# Fitting a minibinder to an archaeal AbrB-family domain

How do you cover a long, greasy surface when charges run all along it? That is the problem posed by this site on an archaeal looped-hinge helix DNA binding domain of the AbrB family. Its helices mix leucine and isoleucine with glutamate, lysine and arginine, so a binder has to bury hydrocarbon while leaving charged groups with water or a partner.

Target sequence: MPVAKIDEKGRILLPKEIRDKMNIKPGEEFLVADVDENAVILKRIDVRKMLEDLIEKAKSIDLEKLEREIEEEGNRIARRRYKISD

Starting minibinder, 93 residues: EKKLSAEELAENVVEAAEFFDVSPKELENVLDSASDAFINKGASIQEFKDSIRSFAEEELSKNKKYSKREKRIITLLFIQFALAWLEFAIDNQ

Backbone model:
């Protein structure tokens, strides 16, 4: 697993192995977020494209089925609370 | 039973924050507060879902670029994500 160092100007270089594996091109944008004091996430995303892709898939989504799935998932989690007290 | 890693949850928070045009930290605080209410303060699972829905609907009402159907889809998927966040919080308390 490659290691990268930050320089005195705050720059970090994505290792070539990772850039090649992911086919990262110059100029691509990454969302950057700290997870906690020891971790940073870099995610290559085009938020507009992600939204468009989600909405395109959603045109075929049965929203009533999705509502039922949410209800079922919530019920399952609620039952876990009662079991946690052992 | 689908579990998300902490890394996957952090990635999803960043993405969800962009949909609502809020900081990832603000979104994380909303999810944590609702989770804490369920886990430690006696909130029902329905109260959890309602607080998440209210947040999403309020933030999306500020943004005119989404249709009514798109806002409903984003809201439902965010509630589904929030349930996964809650399950992770339960597993790691």
């Amino acid at each position: 697993m490659p290691v990268a160092k930050i320089d005195e100007k705050g720059r970090i270089l994505l290792p070539k192995e990772i850039r090649d594996k992911m086919n990262i091109k110059p100029g691509e944008e990454f969302l950057v977020a700290d997870v906690d004091e020891n971790a940073v996430i870099l995610k290559r995303i085009d938020v507009r494209k992600m939204l468009e892709d989600l909405i395109e898939k959603a045109k075929s989504i049965d929203l009533e089925k999705l509502e039922r799935e949410i209800e079922e998932e919530g019920n399952r989690i609620a039952r876990r609370r009662y079991k946690i007290s052992d | 039973e689908k579990k998300l890693s902490a890394e996957e949850l952090a990635e999803n928070v960043v993405e969800a924050a962009e949909f609502f045009d809020v900081s990832p930290k603000e979104l994380e605080n909303v999810l944590d507060s609702a989770s804490d209410a369920f886990i430690n303060k006696g909130a029902s699972i329905q109260e959890f879902k309602d607080s998440i829905r209210s947040f999403a609907e309020e933030e999306l009402s500020k943004n005119k670029k989404y249709s009514k159907r798109e806002k409903r889809i984003i809201t439902l998927l965010f509630i589904q994500f929030a349930l996964a966040w809650l399950e992770f919080a339960i597993d790691n308390q």

All structures here are computed, and every effect on binding is a judgment drawn from a structure prediction model's rating of the interface, not a measurement. Each mutant is compared with the parent, the best design so far. Swaps are always in the binder, and target residues are labelled as such.

## The loop between the target's helices

What do Ala10Leu, Phe38Gln and Arg69Tyr do to the starting design?

Prediction: The mutant ranks worse and is set aside. In the parent, Phe38 rests against target Ile77 and Arg81, while Arg69 hydrogen-bonds to the target backbone at Ala58 and Ile61. Glutamine is less greasy than phenylalanine, and tyrosine cannot donate hydrogen bonds as arginine does. Either could matter, but the mutant cannot be placed reliably on the target, so the cause stays open.

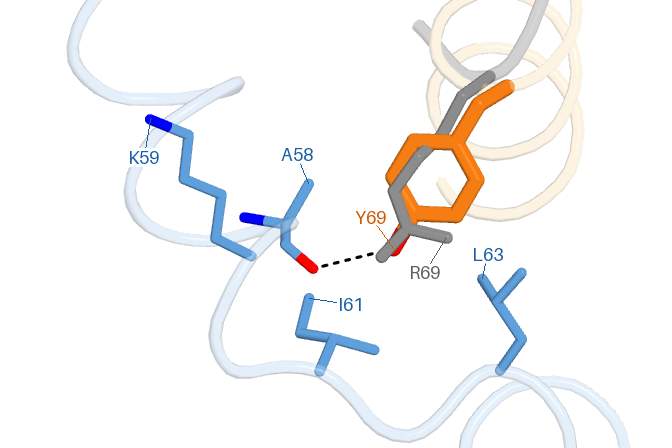
Arg69Tyr beside target Ala58, Lys59, Ile61 and Leu63, with the old side chain gray, the new one orange and target residues blue. In every panel, a dashed line is a polar contact in that particular model; the text follows the consensus of the predictions, so the two can differ.

How does the pair Glu1Ser and Ile73Gly fare?

Prediction: It ranks better and becomes the parent. Ile73 sits against target Ala58 and Leu63, which glycine only grazes, and Ser1 makes just a faint contact with target Arg76. Nearby, binder Phe19 and Tyr66 reach target Ile55, and binder Arg69 gains a hydrogen bond to the backbone of target Lys59. Removing a branched side chain may let the helices settle together, though neither swap is tested alone.

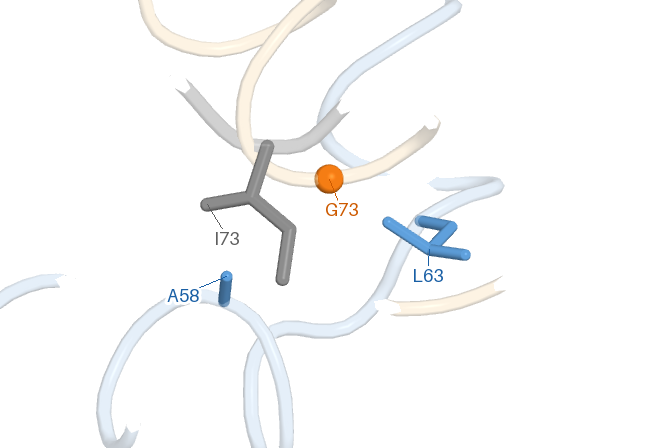
Ile73Gly beside target Ala58 and Leu63.

## The patch around target Leu54

What happens with Glu15Leu, Ala16Phe and Tyr66Leu?

Prediction: The trio ranks better, and all three swaps carry forward. Glu15 touches target Met50, whereas leucine extends to target Leu51 and Leu54 too. Phe16 reaches target Leu54 where alanine has no steady partner, and binder Leu66 keeps tyrosine's contact with target Ile55. Covering this greasy patch with hydrocarbon in place of a charge plausibly helps, but the credit belongs to the group.

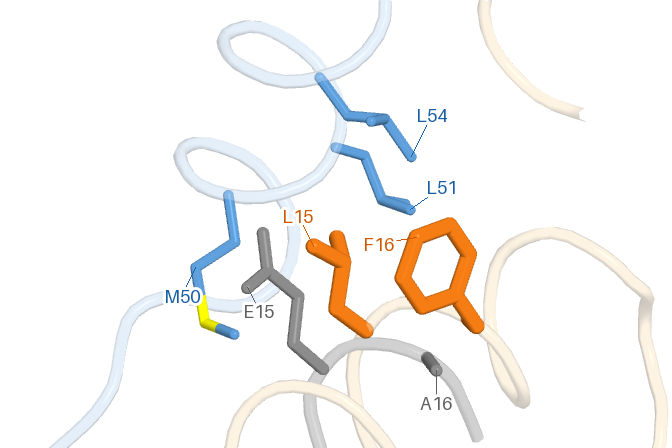
Glu15Leu and Ala16Phe with target Met50, Leu51 and Leu54.

## The stretch around target Ile77

Where do Ile79Ala, Leu83Thr and Glu87Ala leave the design?

Prediction: It ranks about the same, so the parent stays. Ala79 largely lets go of target Ile70. Thr83 meets target Glu73 instead of leucine's partners, target Ile70, Gly74 and Ile77, and Ala87 gives up salt bridges to target Arg76 and Arg80. New contacts from binder Leu77 and Gln80 may offset the losses.

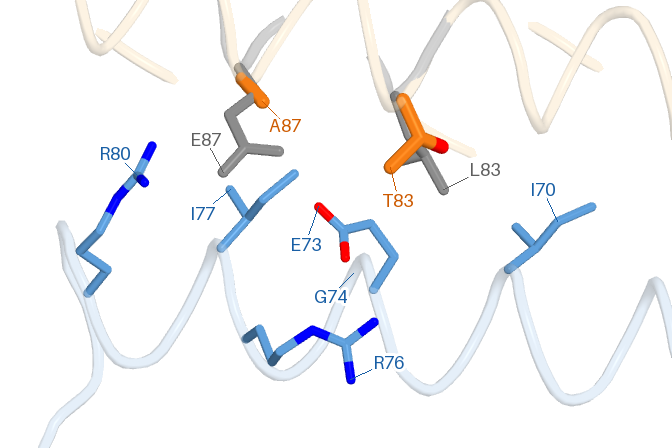
Leu83Thr and Glu87Ala with target Ile70, Glu73, Gly74, Arg76, Ile77 and Arg80.

## The target's strands and neighboring helices

Do Val14Phe, Glu70Asn and Arg72Lys shift the ranking?

Prediction: The mutant ranks level with the parent and is not kept. Phe14 leans on target Leu31, Ile45 and Val47, which valine only skims. Asn70 loosens the contact with target Lys59, while Lys72, still positive, preserves the salt bridge to target Glu67. Contacts lost at binder Ala10, Glu18 and Leu66 may cancel what the ring adds.

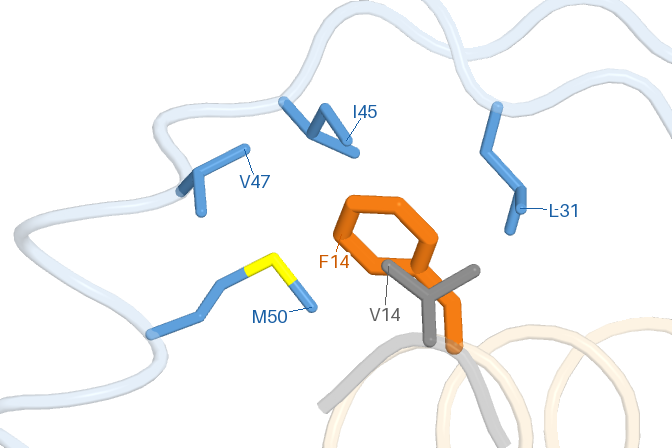
Val14Phe near target Leu31, Ile45, Val47 and Met50.

What about Glu11Met, Glu18Ser and Gln80Ser?

Prediction: The rank is essentially unchanged, and the parent stands. Met11 trades a salt bridge with target Lys43 for greasy contact with target Leu31 and Ile45. The short serines reach less far, with Ser18 losing target Val47 and Ser80 losing hydrogen bonds to target Glu69 and Glu73. These polar links may be worth little because water competes for them.

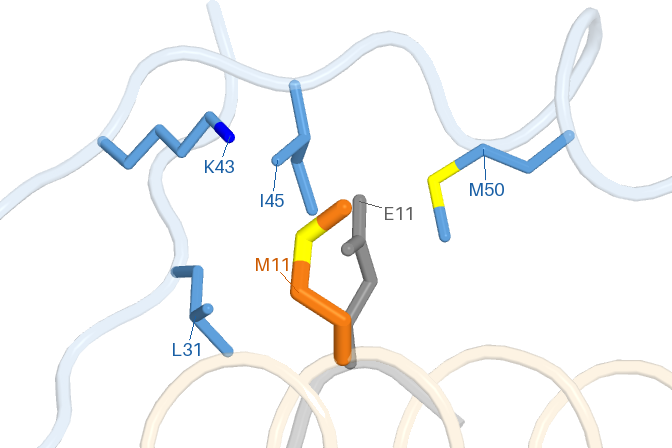
Glu11Met near target Leu31, Lys43, Ile45 and Met50.

How does a mutant carrying Phe16Val, Arg72Val and Ile74Leu compare?

Prediction: This one ranks worse and is dropped. Val16 no longer reaches target Leu54, and Val72 keeps target Leu63 but loses the salt bridge to target Glu67. Leu74 presses more closely than isoleucine on target Leu54 and Ala58. The combined losses, valine's poor fit to helices or crowding at binder position 74 could each contribute.

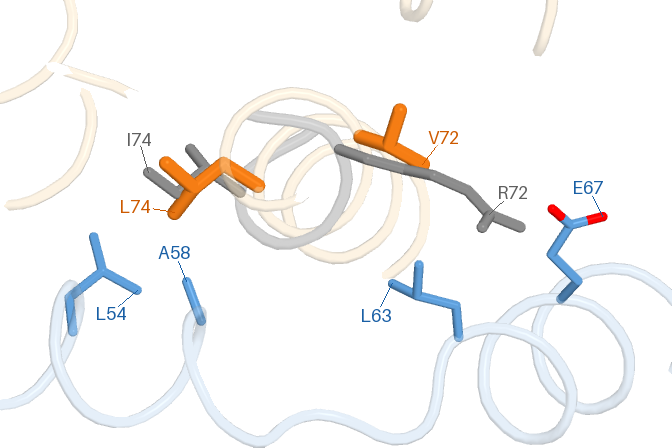
Ile74Leu and Arg72Val with target Leu54, Ala58, Leu63 and Glu67.

What follows from Glu7Met, Phe16Ser and Gln80Asn?

Prediction: A near tie leaves the parent in place. Met7 replaces a salt bridge to target Lys43 with packing across target Leu31, Ala33, Ile41 and Lys43. Asn80 exchanges glutamine's hydrogen bonds for contact with target Leu66 and Ile70. Ser16 loses target Leu54 just as valine does, which suggests that this loss alone need not lower the rank.

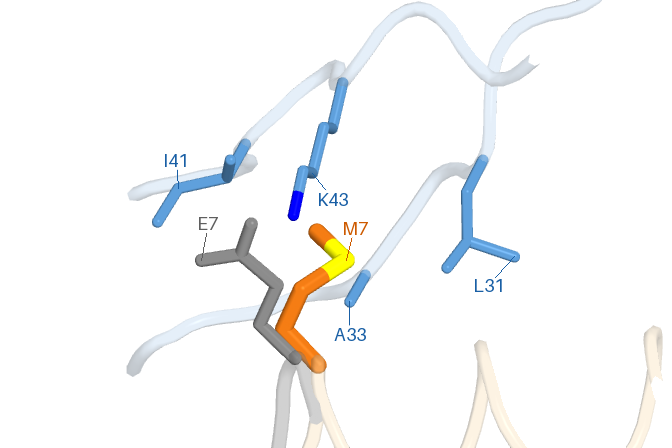
Glu7Met with target Leu31, Ala33, Ile41 and Lys43.

## In and around the central helix contact

Do Leu60Val, Leu76Ile and Leu77Phe make a difference?

Prediction: The mutant ranks about the same and goes no further. Phe77 keeps target Lys57 and Leu66 and spreads onto target Leu54, Ala58 and Ile61. However, Ile76 loses target Leu63, and binder Phe16 loses target Leu54, so coverage seems merely redistributed. Binder position 60 has no steady target contact either way.

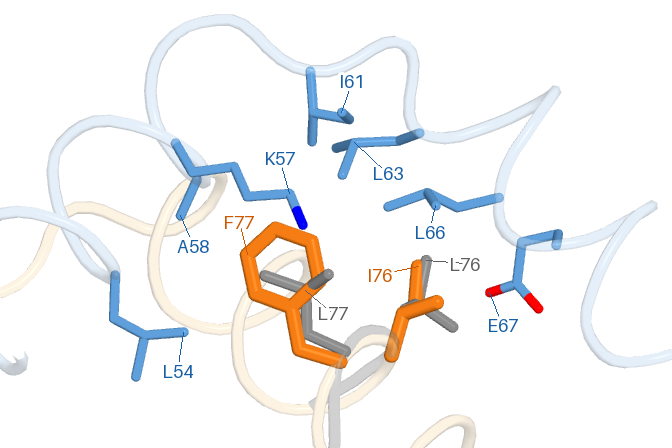
Leu77Phe and Leu76Ile among target Leu54, Lys57, Ala58, Ile61, Leu63, Leu66 and Glu67.

What is the effect of Ser35Ala with Thr75Ile?

Prediction: The ranking holds steady, and the parent remains. Both swaps remove a hydroxyl, but neither position engages the target consistently before or after, which probably explains the indifference.

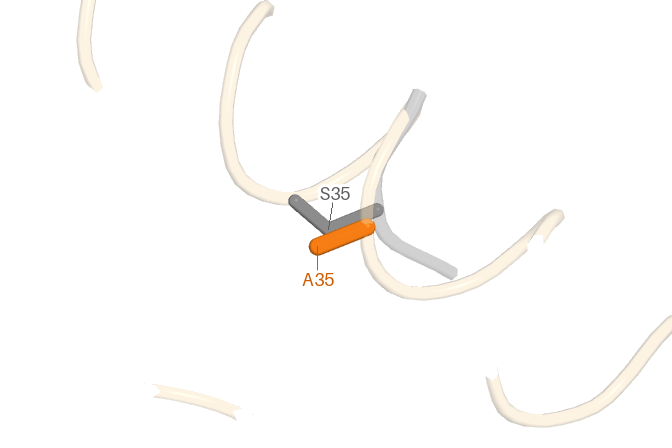
Ser35Ala, with no target residue near enough to draw.

How do Val14Leu and Leu77Ile perform together?

Prediction: They rank alongside the parent and are not adopted. Leu14, like valine, only brushes target Ile45 and Val47. Binder Ile77 keeps target Lys57 while trading target Leu66 for Leu54 and Ala58, apparently an even exchange between similar greasy side chains.

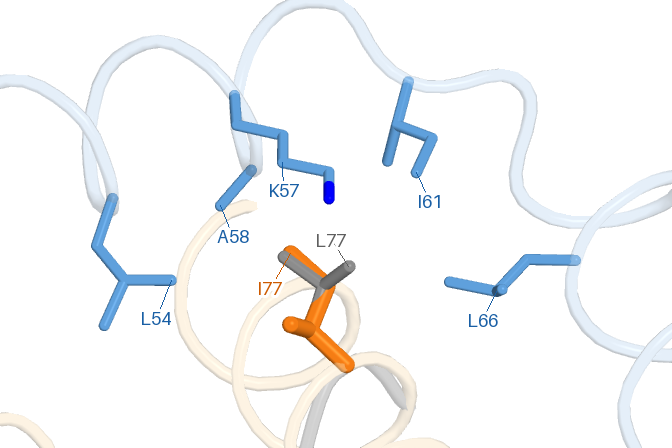
Leu77Ile with target Leu54, Lys57, Ala58, Ile61 and Leu66.

## The target's arginine-rich end

What comes of Arg72Leu and Glu87Met?

Prediction: The rank hardly moves, so the parent is retained. Leu72 still touches target Leu63 and Met87 lies against target Ile77, but the salt bridges from these positions to target Glu67, Arg76 and Arg80 vanish. Nonpolar contact seems able to stand in for those charge pairs.

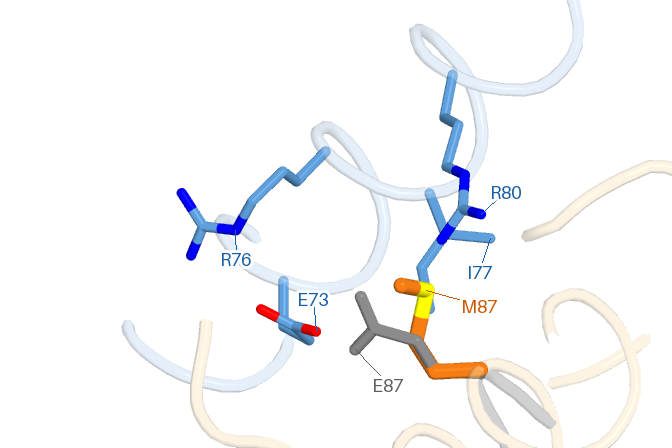
Glu87Met near target Glu73, Arg76, Ile77 and Arg80.

Where does the combination of Leu15Ile, Phe38Asp and Ala43Trp land?

Prediction: It ranks roughly even with the parent, which stays. Ile15 holds target Met50 and Leu54 but loses target Leu51. Asp38 replaces the ring's packing with a salt bridge to target Arg81, and Trp43 only grazes that arginine. Both positions lose their backbone hydrogen bonds to it, a cost that the new charge pair may repay.

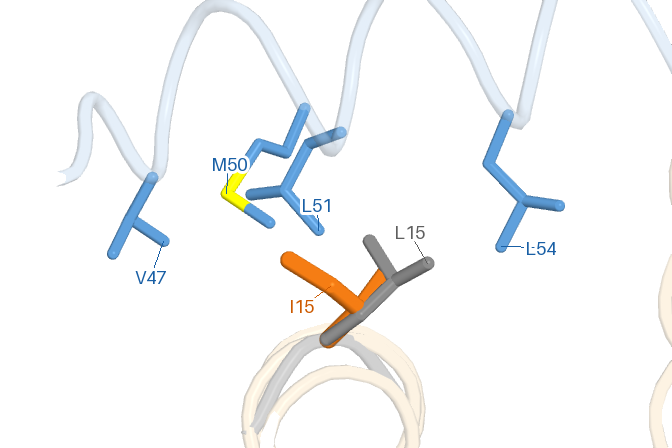
Leu15Ile with target Val47, Met50, Leu51 and Leu54.

And Phe38Tyr with Ile79Val?

Prediction: There is no real change in rank, and neither swap is kept. Tyr38 reproduces phenylalanine's contacts with target Ile77 and Arg81, including the backbone hydrogen bond, and Val79 still meets target Ile70. The new side chains appear to do the old jobs.

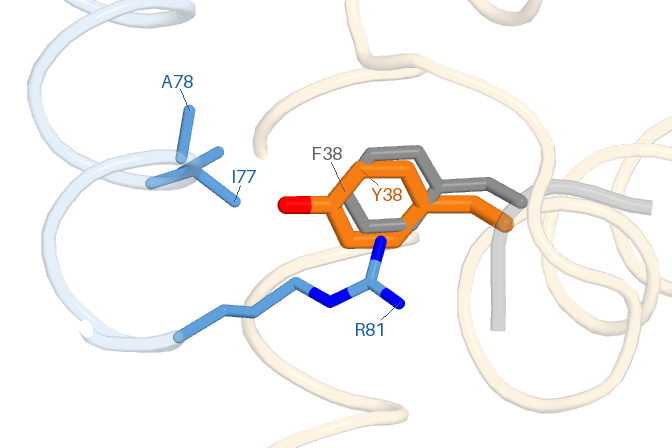
Phe38Tyr beside target Ile77, Ala78 and Arg81.

## The greasy faces of both target helices

How does the design respond to Leu15Val and Ile79Ala?

Prediction: It ranks much as before, and the parent continues. Val15 retains target Met50 and Leu54 without target Leu51, while Ala79 nearly loses target Ile70. Binder Gln80 moves against that isoleucine, perhaps making up for the smaller side chain.

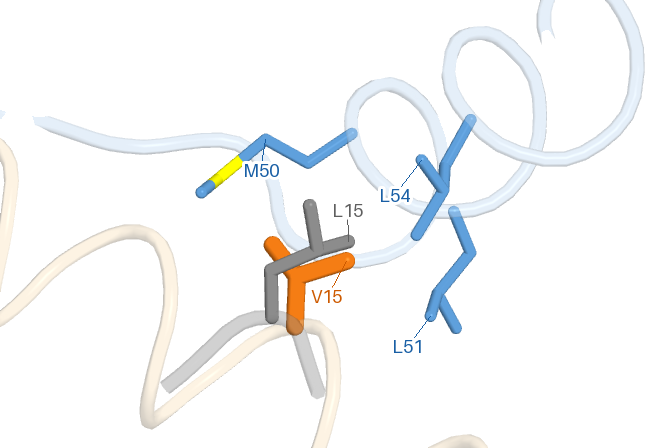
Leu15Val with target Met50, Leu51 and Leu54.

What do Phe19Ala, Glu70Asp and Leu76Trp bring?

Prediction: The mutant ranks better and takes over as parent. Trp76 meets the same target residues as leucine (Leu63, Leu66, Glu67 and Ile70), and its broad ring may cover them more fully. Asp70 turns a simple contact with target Lys59 into a salt bridge. Ala19 gives up most of phenylalanine's contact with target Leu51, Leu54 and Ile55, and whether that makes useful room or is a cost outweighed by the other swaps is unresolved.

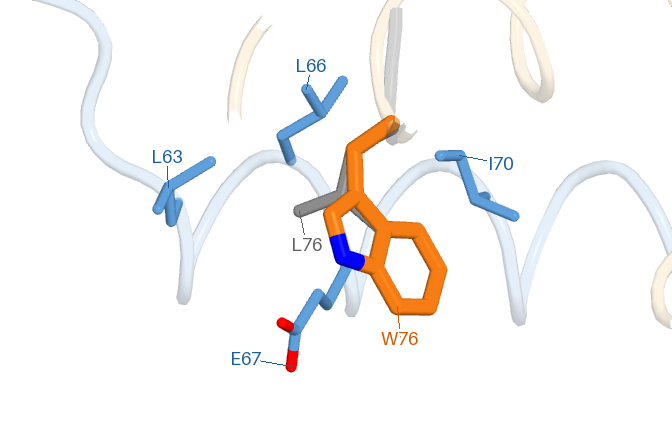
Leu76Trp with target Leu63, Leu66, Glu67 and Ile70.

## The whole interface

The best design combines Glu1Ser, Glu15Leu, Ala16Phe, Phe19Ala, Tyr66Leu, Glu70Asp, Ile73Gly and Leu76Trp. It ranks far better than the start, and its interface is predicted with confidence.

Final sequence: SKKLSAEELAENVVLFAEAFDVSPKELENVLDSASDAFINKGASIQEFKDSIRSFAEEELSKNKKLSKRDKRGITWLFIQFALAWLEFAIDNQ

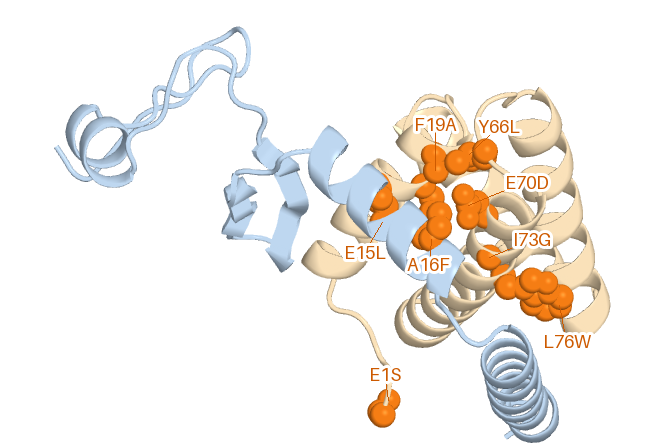
The final complex, with the target pale blue, the binder pale orange and side chains that differ from the start as orange spheres.

What does this target want from a binder? The predictions favor hydrophobic cover along both helices. Binder Leu15, Phe16 and Leu66 cover target Met50, Leu54 and Ile55, while binder Trp76 spans the face from target Leu63 to Ile70. Binder Phe38, Ile45, Leu83 and Leu86 continue the cover around target Ile77. Fit seems to count for more than bulk, since the favored design also has glycine at 73 and alanine at 19, and mutants with phenylalanine at 14 or 77 gain nothing. Because the swaps come in groups, these preferences are inferences.

Among polar contacts, the predictions favor keeping binder Arg69 against the target backbone at Ala58 and Ile61, with binder Asp70 facing target Lys59. Salt bridges from binder positions 7, 11, 72 and 87 look replaceable, as do hydrogen bonds from position 80. Binder position 15 tolerates isoleucine or valine, and position 38 tolerates tyrosine or aspartate.

The combinations to avoid are those predicted to rank worse: tyrosine at binder position 69 with leucine at 10 and glutamine at 38, and valines at 16 and 72 with leucine at 74.